The binder, a nanobody, covered a surface of helices and adjoining loops on a thiamine pyrophosphate enzyme TPP-binding domain-containing protein from Burkholderiales. This surface presented a mixture of charged side chains, nonpolar patches and exposed backbone. All structures and changes in binding described here came from computational prediction, and none was measured experimentally.

Target sequence: MRIVEACKAIAQARGERVIVATMGAMFAFDMLGVTERRLSSVPLMGGAASLGLGLALARPGHGVIVVDGDASLLMQLGGLVTVADAGATNLIHFVVQNGAQFAGASNLPVPGGHDVDFRAMALAAGYASAHSFGDAEALGQAMPALLDAKGPVFVVLKTEPEAPQFGPAKPQPELPDRQFQRMGAEAEQLGVWYAAH

Starting nanobody: QVQLQESGGGLVQAGGSLRLSCAASGYDFDFANFGWYRQAPGKEREFVAAINPIDQPLYADSVKGRFTISRDNAKNTVYLQMNSLKPEDTAVYYCAARVYEGGELYEYWGQGTQVTVSS

Co-folded model of the target and the binder:
């Protein structure tokens, strides 16, 4: 499936849950116009699960959706144990597995590629359940049950590799400093929302 | 090649209603963002309403509670239901499609349809 199809299924089912997203998912949610109750984890590779955990612990009455990348997760793989040990029952952790990492305006191979068994790793780390989807319709049908399950829930999204979004032929339109500043504004907006709910 | 065609404009008395339609083609309708904008004579084009691929609307403060945006994916059509019209709503109304591709915003515009609200 394409990442935008997976993110559409997540957004349709999200309700009042907060989304923490890595760069690929960040752009997919931007394309979908899904901008509210969202944190973009672009300044820190591997930080998405930790940000989501912080929100889940601080606001146990509100659900948290983490949409992580495979390369980002591998950079902070011990974070699976941290999330599991904290017992965040209101957290669901998606990983987009496409076997590519965007770096230096190109896609680089991820170690292990498509063969990494993140589902088994999450179960071994102590997640309450772990799932895998390659089809957006199947994902959409499962989303209500996944979101209602007692977390932490782990979900692998098998996606197709996409062409690099930026490079010599396709310059990055939003400079890195503006991307990094985005999370500050998102966090402030989220704080206002939490205060009213 | 994105193509947008508005219809449903006309003359209406204050307090009346109109429904604008925007027929869209040339891209995947299910993943597009749509908006309505308006331009009164001698003024800049202003935002009226938007709707995303998951049917979440956004409204300008000046039209909240009076206007409703909707989409019909089976007909590839976006609607603007305009109720309780005021003379200040007199403008050319433009349909727009917004697509993020590679973190870049692309905007496509229709030809516009005239809405005139008489007092």
């Amino acid at each position: 499936m394409r990442i935008v199809e997976a993110c559409k299924a997540i957004a349709q089912a999200r309700g009042e849950r907060v989304i923490v997203a890595t760069m690929g998912a960040m752009f997919a949610f931007d394309m979908l116009g899904v901008t509210e109750r969202r944190l973009s984890s672009v300044p820190l590779m591997g930080g998405a699960a930790s940000l989501g955990l912080g929100l889940a612990l601080a606001r146990p009455g509100h659900g948290v959706i983490v949409v992580d990348g495979d390369a980002s997760l591998l950079m902070q793989l011990g974070g699976l144990v941290t999330v599991a040990d904290a017992g965040a029952t209101n957290l669901i952790h998606f990983v987009v597995q496409n076997g590519a990492q965007f770096a230096g305006a190109s896609n680089l191979p991820v170690p292990g590629g498509h063969d990494v068994d993140f589902r088994a790793m999450a179960l071994a780390a102590g997640y309450a359940s772990a799932h895998s989807f390659g089809d957006a319709e199947a994902l959409g049908q499962a989303m209500p049950a996944l979101l209602d399950a007692k977390g932490p829930v782990f979900v692998v999204l098998k996606t197709e590799p996409e062409a690099p979004q930026f490079g010599p032929a396709k310059p990055q339109p939003e400079l890195p400093d503006r991307q990094f500043q985005r999370m500050g504004a998102e966090a402030e907006q989220l704080g206002v929302w939490y205060a009213a709910h | 090649q994105v193509q947008l065609q508005e219809s449903g404009g006309g003359l209406v008395q204050a307090g009346g209603s109109l429904r604008l339609s925007c027929a869209a083609s040339g891209y995947d309708f299910d993943f597009a963002n749509f908006g309505w904008y308006r331009q009164a004579p001698g003024k800049e084009r202003e935002f009226v309403a938007a709707i995303n691929p998951i049917d979440q609307p956004l409204y300008a403060d000046s039209v909240k509670g009076r206007f409703t945006i909707s989409r019909d994916n089976a007909k590839n059509t976006v609607y603007l239901q305009m109720n309780s019209l005021k003379p200040e709503d007199t403008a050319v109304y433009y349909c727009a499609a917004r697509v993020y591709e590679g973190g870049e915003l692309y905007e496509y515009w229709g030809q516009g349809t005239q809405v005139t609200v008489s007092s």

Residues are numbered sequentially along each chain, not by an antibody scheme. In the starting binder's CDR1, Asp30 made a backbone hydrogen bond to target Lys8, Phe31 rested against target Val4, Glu5 and Lys8, and Asn33 hydrogen-bonded to the backbone of target Met31. In CDR2, Asn52 bonded to the backbone of target Gly33, Pro53 touched target Leu32, and Ile54 lay across target Ala11, Gln12 and Val34. From CDR3, Tyr100 covered target Asp30 and Met31.

## Design 1: D30K

The first mutation reversed the charge of binder Asp30, which had a backbone hydrogen bond to target Lys8. The design scored below the starting nanobody, which remained the running best. It could not be placed reliably on the target, so its contacts were unknown. Repulsion between the new lysine and target Lys8 was a plausible cause.

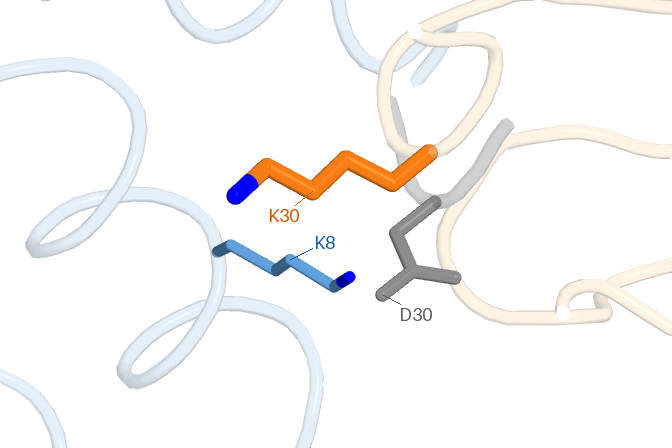
The D30K site, with the old side chain in gray, the new one in orange and target Lys8 in blue. Throughout, dashed lines are the polar contacts of just the one model drawn; some don't hold up in repeat predictions, and the text doesn't count them.

## Design 2: G103L

Leucine replaced binder Gly103, a CDR3 residue that only grazed target Gln165, Phe166 and Pro173. Predicted affinity rose, and this design became the running best.

Leu103 settled against target Phe27, Gln165 and Phe166. Salt bridges also appeared elsewhere, from binder Asp28 to target Arg2 and from binder Glu104 to target Lys170. The leucine probably helped by burying aromatic surface that glycine, having no side chain, left uncovered, although the new charge pairs may also have contributed.

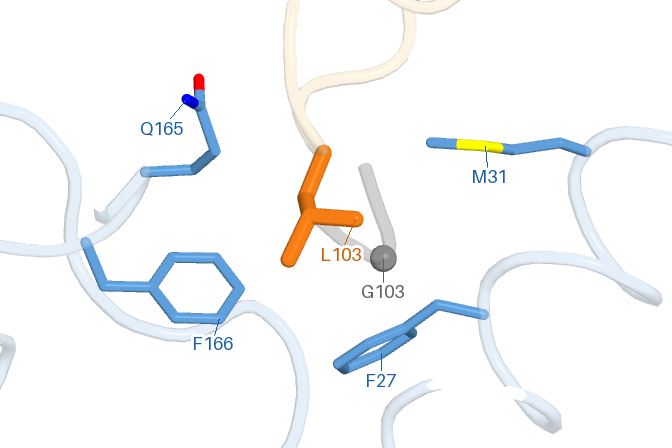
G103L beside target Phe27, Met31, Gln165 and Phe166, with the old binder laid onto the new pose.

## Design 3: P53A

Binder Pro53, which leaned on target Leu32 from CDR2, was changed to alanine. The design outperformed the running best in silico by a wide margin, and P53A was carried forward with G103L.

Ala53 kept the contact with target Leu32 and added a hydrogen bond between their backbones. Proline has no amide hydrogen to donate, so removing its ring likely freed the binder's main chain to pair with the end of this target helix. The salt bridge between binder Glu104 and target Lys170 disappeared, suggesting that it was dispensable.

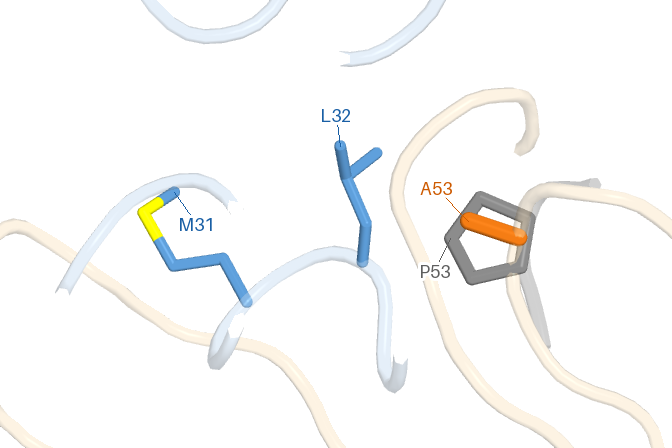
P53A with target Met31 and Leu32.

## Design 4: N52D+I54V+Y100L

Three binder residues changed together: Asn52, which touched target Gly33 and bonded to its backbone; Ile54, which lay on target Ala11, Gln12 and Val34; and Tyr100, which covered target Asp30 and Met31. Predicted affinity fell sharply, and the running best stood.

No dependable binding pose emerged. Aspartate lacks asparagine's ability to donate a hydrogen bond, and leucine lacks tyrosine's broad ring. Either loss could have mattered, but the effects of the three mutations could not be separated.

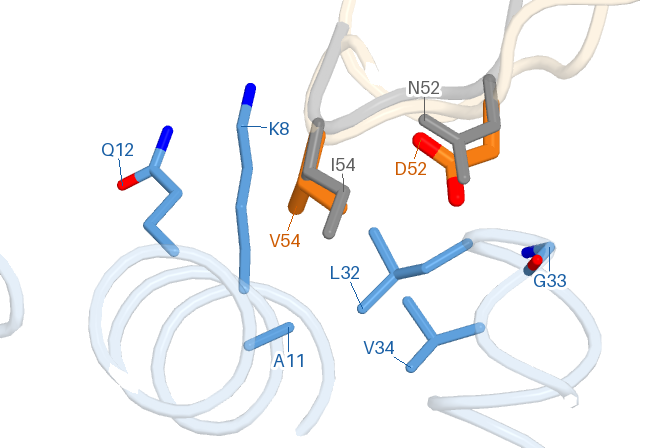
I54V and N52D near target Lys8, Ala11, Gln12, Leu32, Gly33 and Val34.

## Design 5: D28E+D30E+I54V

Two binder aspartates were lengthened to glutamate: Asp28, paired with target Arg2, and Asp30, with its backbone bond to target Lys8. Binder Ile54, against target Ala11, Gln12 and Val34, was again shortened to valine. This combination was predicted to boost binding, and all three mutations entered the running best.

Both glutamates preserved the earlier interactions, while Val54 stayed on target Ala11 and Gln12 but no longer reached Val34. The contacts did not explain the gain, and no single mutation could be credited. The tolerance of valine here did point to N52D or Y100L as the likelier problem in design 4.

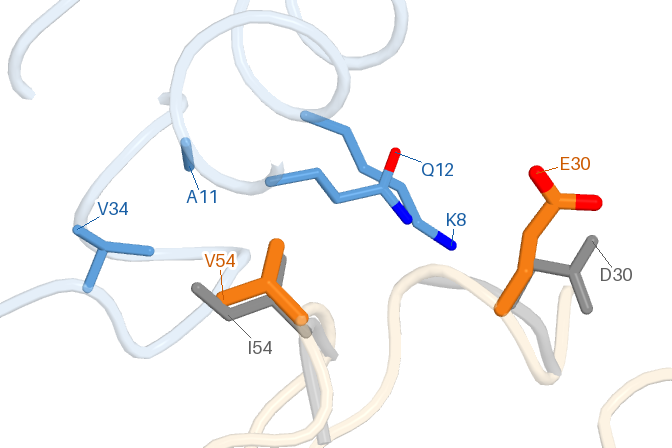
I54V and D30E with target Lys8, Ala11, Gln12 and Val34.

## Design 6: A32G+Q56D+R98I

This design altered binder Ala32, Gln56 and Arg98, one in each CDR and none in stable contact with the target. It underperformed the running best in silico and was set aside. The replacements made no lasting contacts either, leaving no direct explanation. An indirect effect on loop shape was possible, since glycine adds flexibility and the other two mutations alter charge.

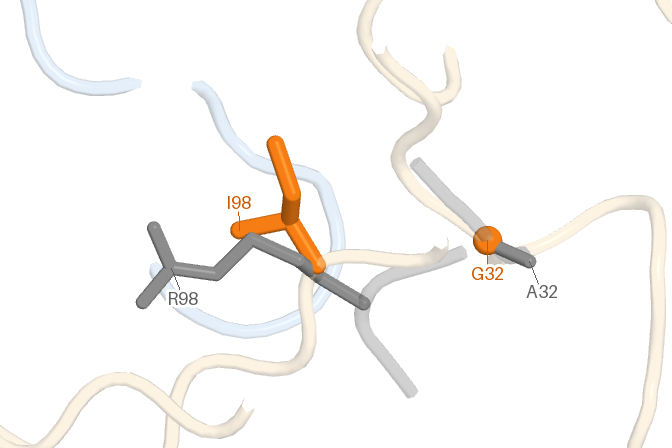
A32G and R98I, with no target residue close enough to be drawn.

## Design 7: N52F+Y100I+L103H

The mutations replaced binder Asn52, bonded to target Gly33; Tyr100, over target Asp30 and Met31; and Leu103, against target Phe27, Gln165 and Phe166. The design scored far below the running best and was dropped.

Its position on the target was too uncertain for contacts to be assigned. Phenylalanine cannot make asparagine's side-chain hydrogen bond, isoleucine lacks a flat ring, and histidine is more polar than leucine, so several parts of the interface may have suffered at once.

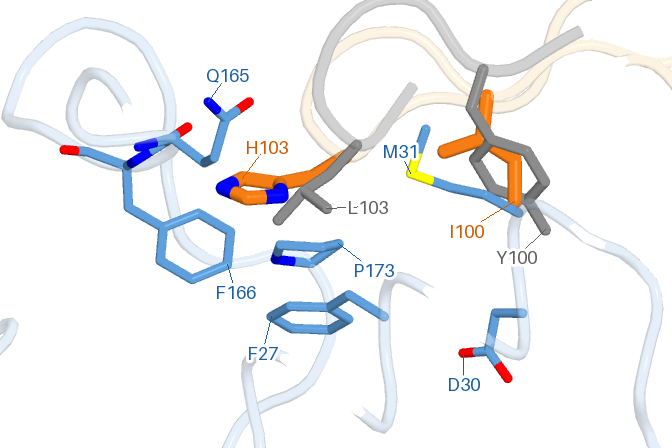
L103H and Y100I, laid onto the earlier design's pose, near target Phe27, Asp30, Met31, Gln165, Phe166 and Pro173.

## Design 8: E30Y

Tyrosine took the place of binder Glu30, which had the backbone hydrogen bond to target Lys8. The mutation was predicted to diminish binding, so glutamate stayed.

Tyr30 retained that bond and lay against target Lys8, which also gained a backbone hydrogen bond from binder Ala53 and a contact with binder Val54. The added contacts therefore did not account for the outcome. Together with D30K, the result suggested that an acidic residue at binder position 30 complemented the nearby positive charge, even without a direct salt bridge.

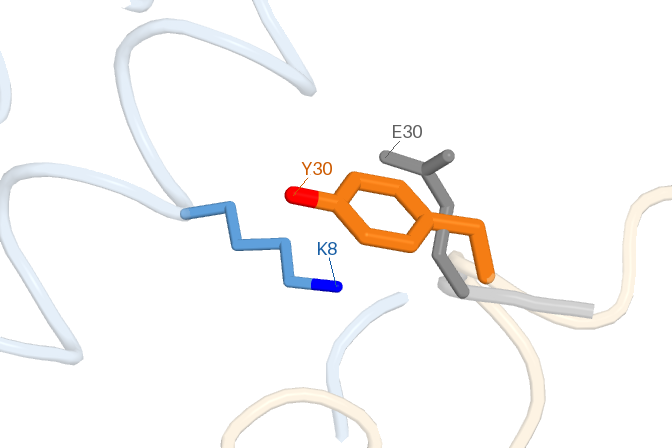
E30Y next to target Lys8.

## Design 9: A32G+Q56D+P57T

A32G and Q56D returned, now with threonine in place of binder Pro57 in CDR2. None of the three original residues touched the target consistently. Predicted affinity was essentially unchanged, and the running best was retained.

The new residues also lacked stable target contacts, though binder Phe31 picked up one with target Leu32. Comparison with design 6 made R98I the likelier source of that earlier decline, but it was never tested alone, and compensation by P57T could not be excluded.

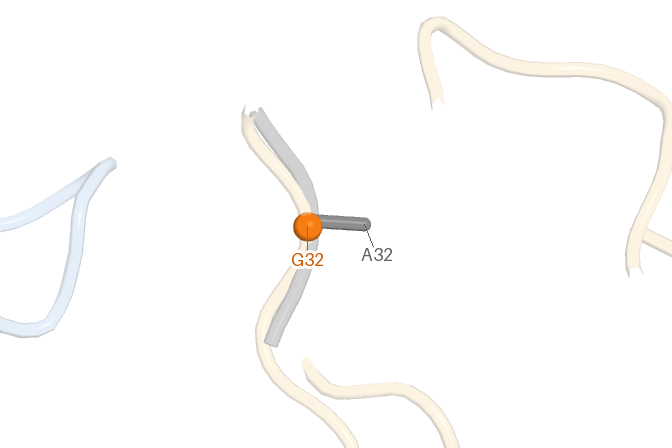
A32G, with no target residue near enough to be shown.

## Design 10: Q56D

Binder Gln56, which had no regular partner on the target, was changed to aspartate on its own. The design scored about level with the running best and was not adopted. Asp56 found no partner either, consistent with a position outside the interface that could accept a negative charge.

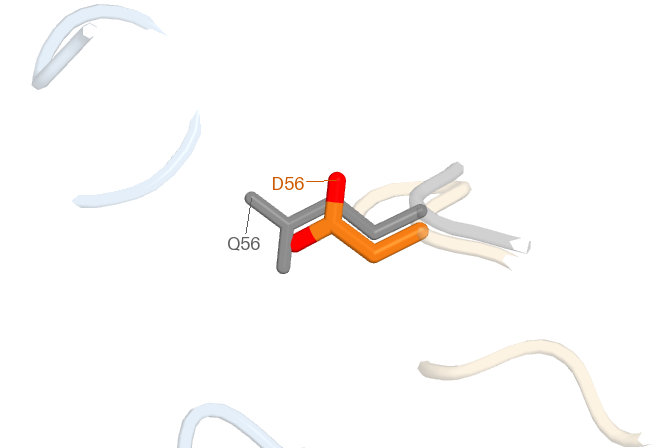
Q56D, with no target residue within drawing range.

## Design 11: N33T+A53V+Y100E

These mutations all faced one short stretch of target helix. Binder Asn33 bonded to the backbone of target Met31, Ala53 touched and paired backbones with target Leu32, and Tyr100 covered target Asp30 and Met31. A steep fall in predicted affinity followed, and none was kept.

The prediction gave no trustworthy arrangement of the complex. Threonine may have been too short to keep the hydrogen bond, valine may have crowded the paired backbones, and glutamate may have been repelled by target Asp30. Their individual shares remained unknown.

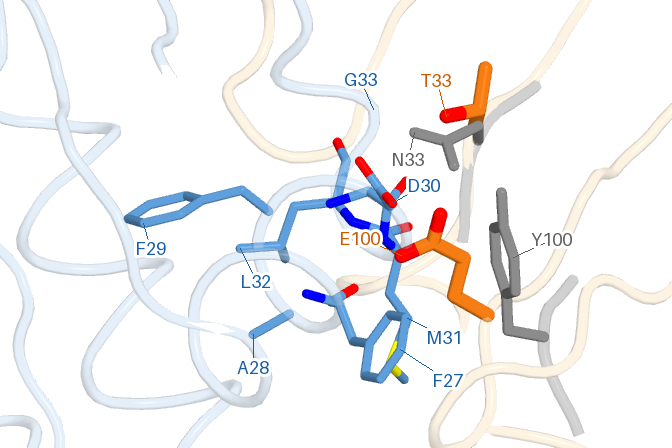
Y100E and N33T, laid onto the earlier design's pose, along target Phe27 through Gly33.

## Design 12: G102H

Histidine was introduced at binder Gly102, a CDR3 residue in marginal contact with target Gln165. In silico, the design performed much like the running best, which it did not replace. His102 lay against target Lys170 and made a backbone hydrogen bond to it. These contacts brought no evident benefit, perhaps because restraining a flexible lysine cost about as much as it returned.

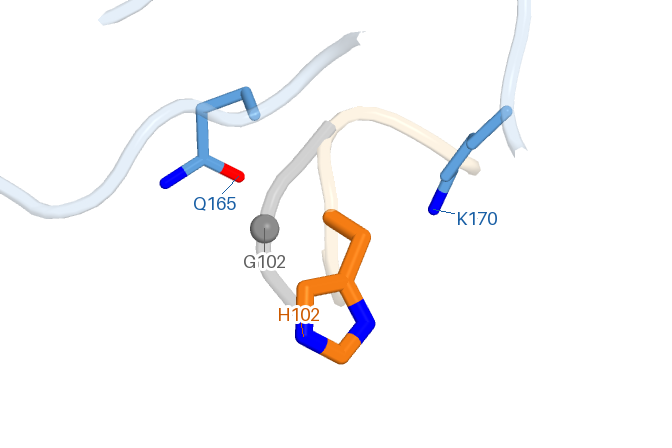
G102H with target Gln165 and Lys170.

## Design 13: N52I

Binder Asn52, which rested on target Gly33 and hydrogen-bonded to its backbone, was exchanged for isoleucine. This single mutation was predicted to diminish binding greatly, and asparagine was retained.

Ile52 still touched target Gly33, but the hydrogen bond was gone. Covering a polar backbone group without offering it a partner was the likely penalty. The result isolated the importance of position 52 and suggested that losing Asn52 had also contributed to the declines in designs 4 and 7.

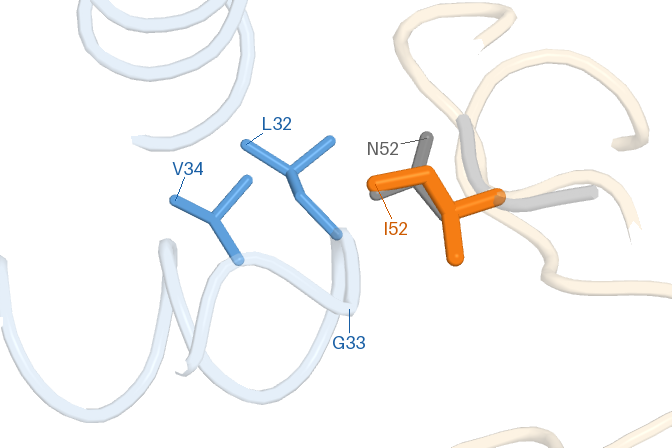
N52I beside target Leu32, Gly33 and Val34.

## Design 14: E104Y

Binder Glu104 in CDR3, by now only brushing target Lys170, became tyrosine. Predicted affinity held roughly steady, leaving the running best in place. Tyr104 rested on target Lys170 and hydrogen-bonded to the backbone of target Pro171. As with G102H, extra contact with this target loop appeared to be worth little, possibly because it lay at the solvent-exposed edge of the interface.

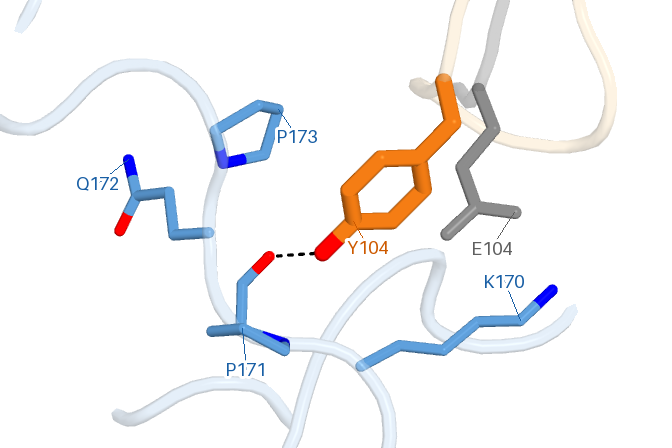
E104Y with target Lys170, Pro171, Gln172 and Pro173.

## Design 15: F31W+N33S+N52R

This design enlarged binder Phe31, which sat on target Val4, Glu5 and Lys8. It also replaced binder Asn33 and Asn52, the partners of the target backbone at Met31 and Gly33. It underperformed heavily in silico, and the running best was unchanged.

No credible pose was obtained. Given N52I, the loss of Asn52 could have been sufficient, so the result said little about whether the bulkier tryptophan or the shorter serine would have been tolerated alone.

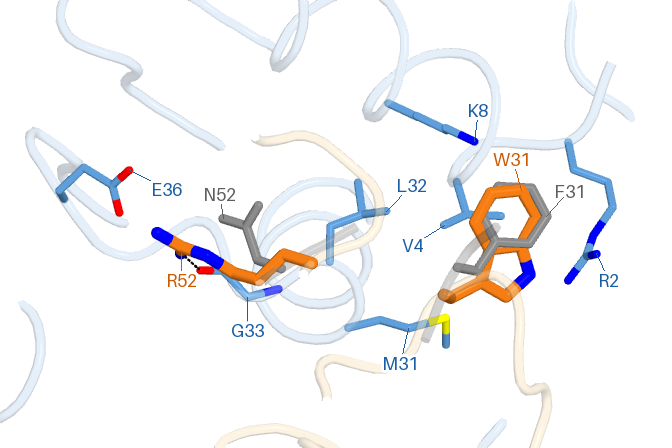
F31W and N52R near target Arg2, Val4, Lys8, Met31, Leu32, Gly33 and Glu36.

## The overall best design

Design 5 was the best overall. It carried D28E+D30E+P53A+I54V+G103L, scored far above the starting nanobody and had a confidently predicted interface.

Final sequence: QVQLQESGGGLVQAGGSLRLSCAASGYEFEFANFGWYRQAPGKEREFVAAINAVDQPLYADSVKGRFTISRDNAKNTVYLQMNSLKPEDTAVYYCAARVYEGLELYEYWGQGTQVTVSS

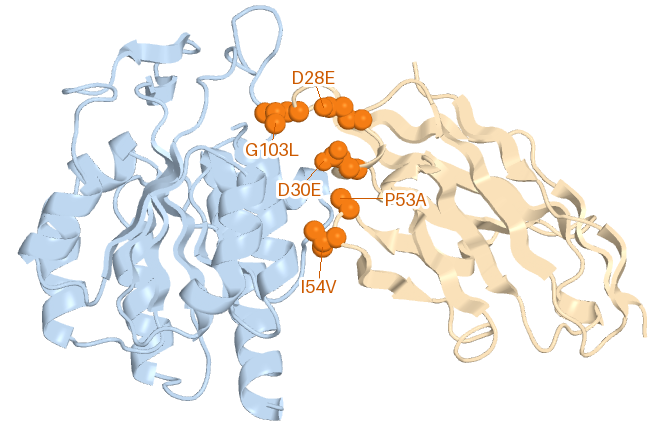
The whole final complex, with the target in pale blue, the binder in pale orange and the side chains that differ from the start as orange spheres.

## What the target wants from a binder

The predictions chiefly favored hydrogen bonding to the target backbone from Met31 to Gly33. The clearest evidence supported asparagine at binder position 52 and alanine, small and with a free backbone amide, at 53. Binder Asn33 completed this row, though it was never mutated alone.

Around that core, the predictions favored a nonpolar leucine at binder position 103, against target Phe27 and Phe166, and an acidic residue at 30, near target Lys8. The best design also paired an acid at 28 with target Arg2 and placed a compact valine at 54 on target Ala11 and Gln12. It kept the aromatic binder residues Phe31 and Tyr100 against the helices, although their separate contributions were not established.

The predictions argued against replacing binder Asn52, having proline at 53, or placing lysine or tyrosine at 30. They also suggested caution with binder Tyr100 and Arg98, whose replacements appeared only in combinations that lowered predicted affinity. Added contacts around target Lys170, from binder positions 102 and 104, offered no clear predicted gain.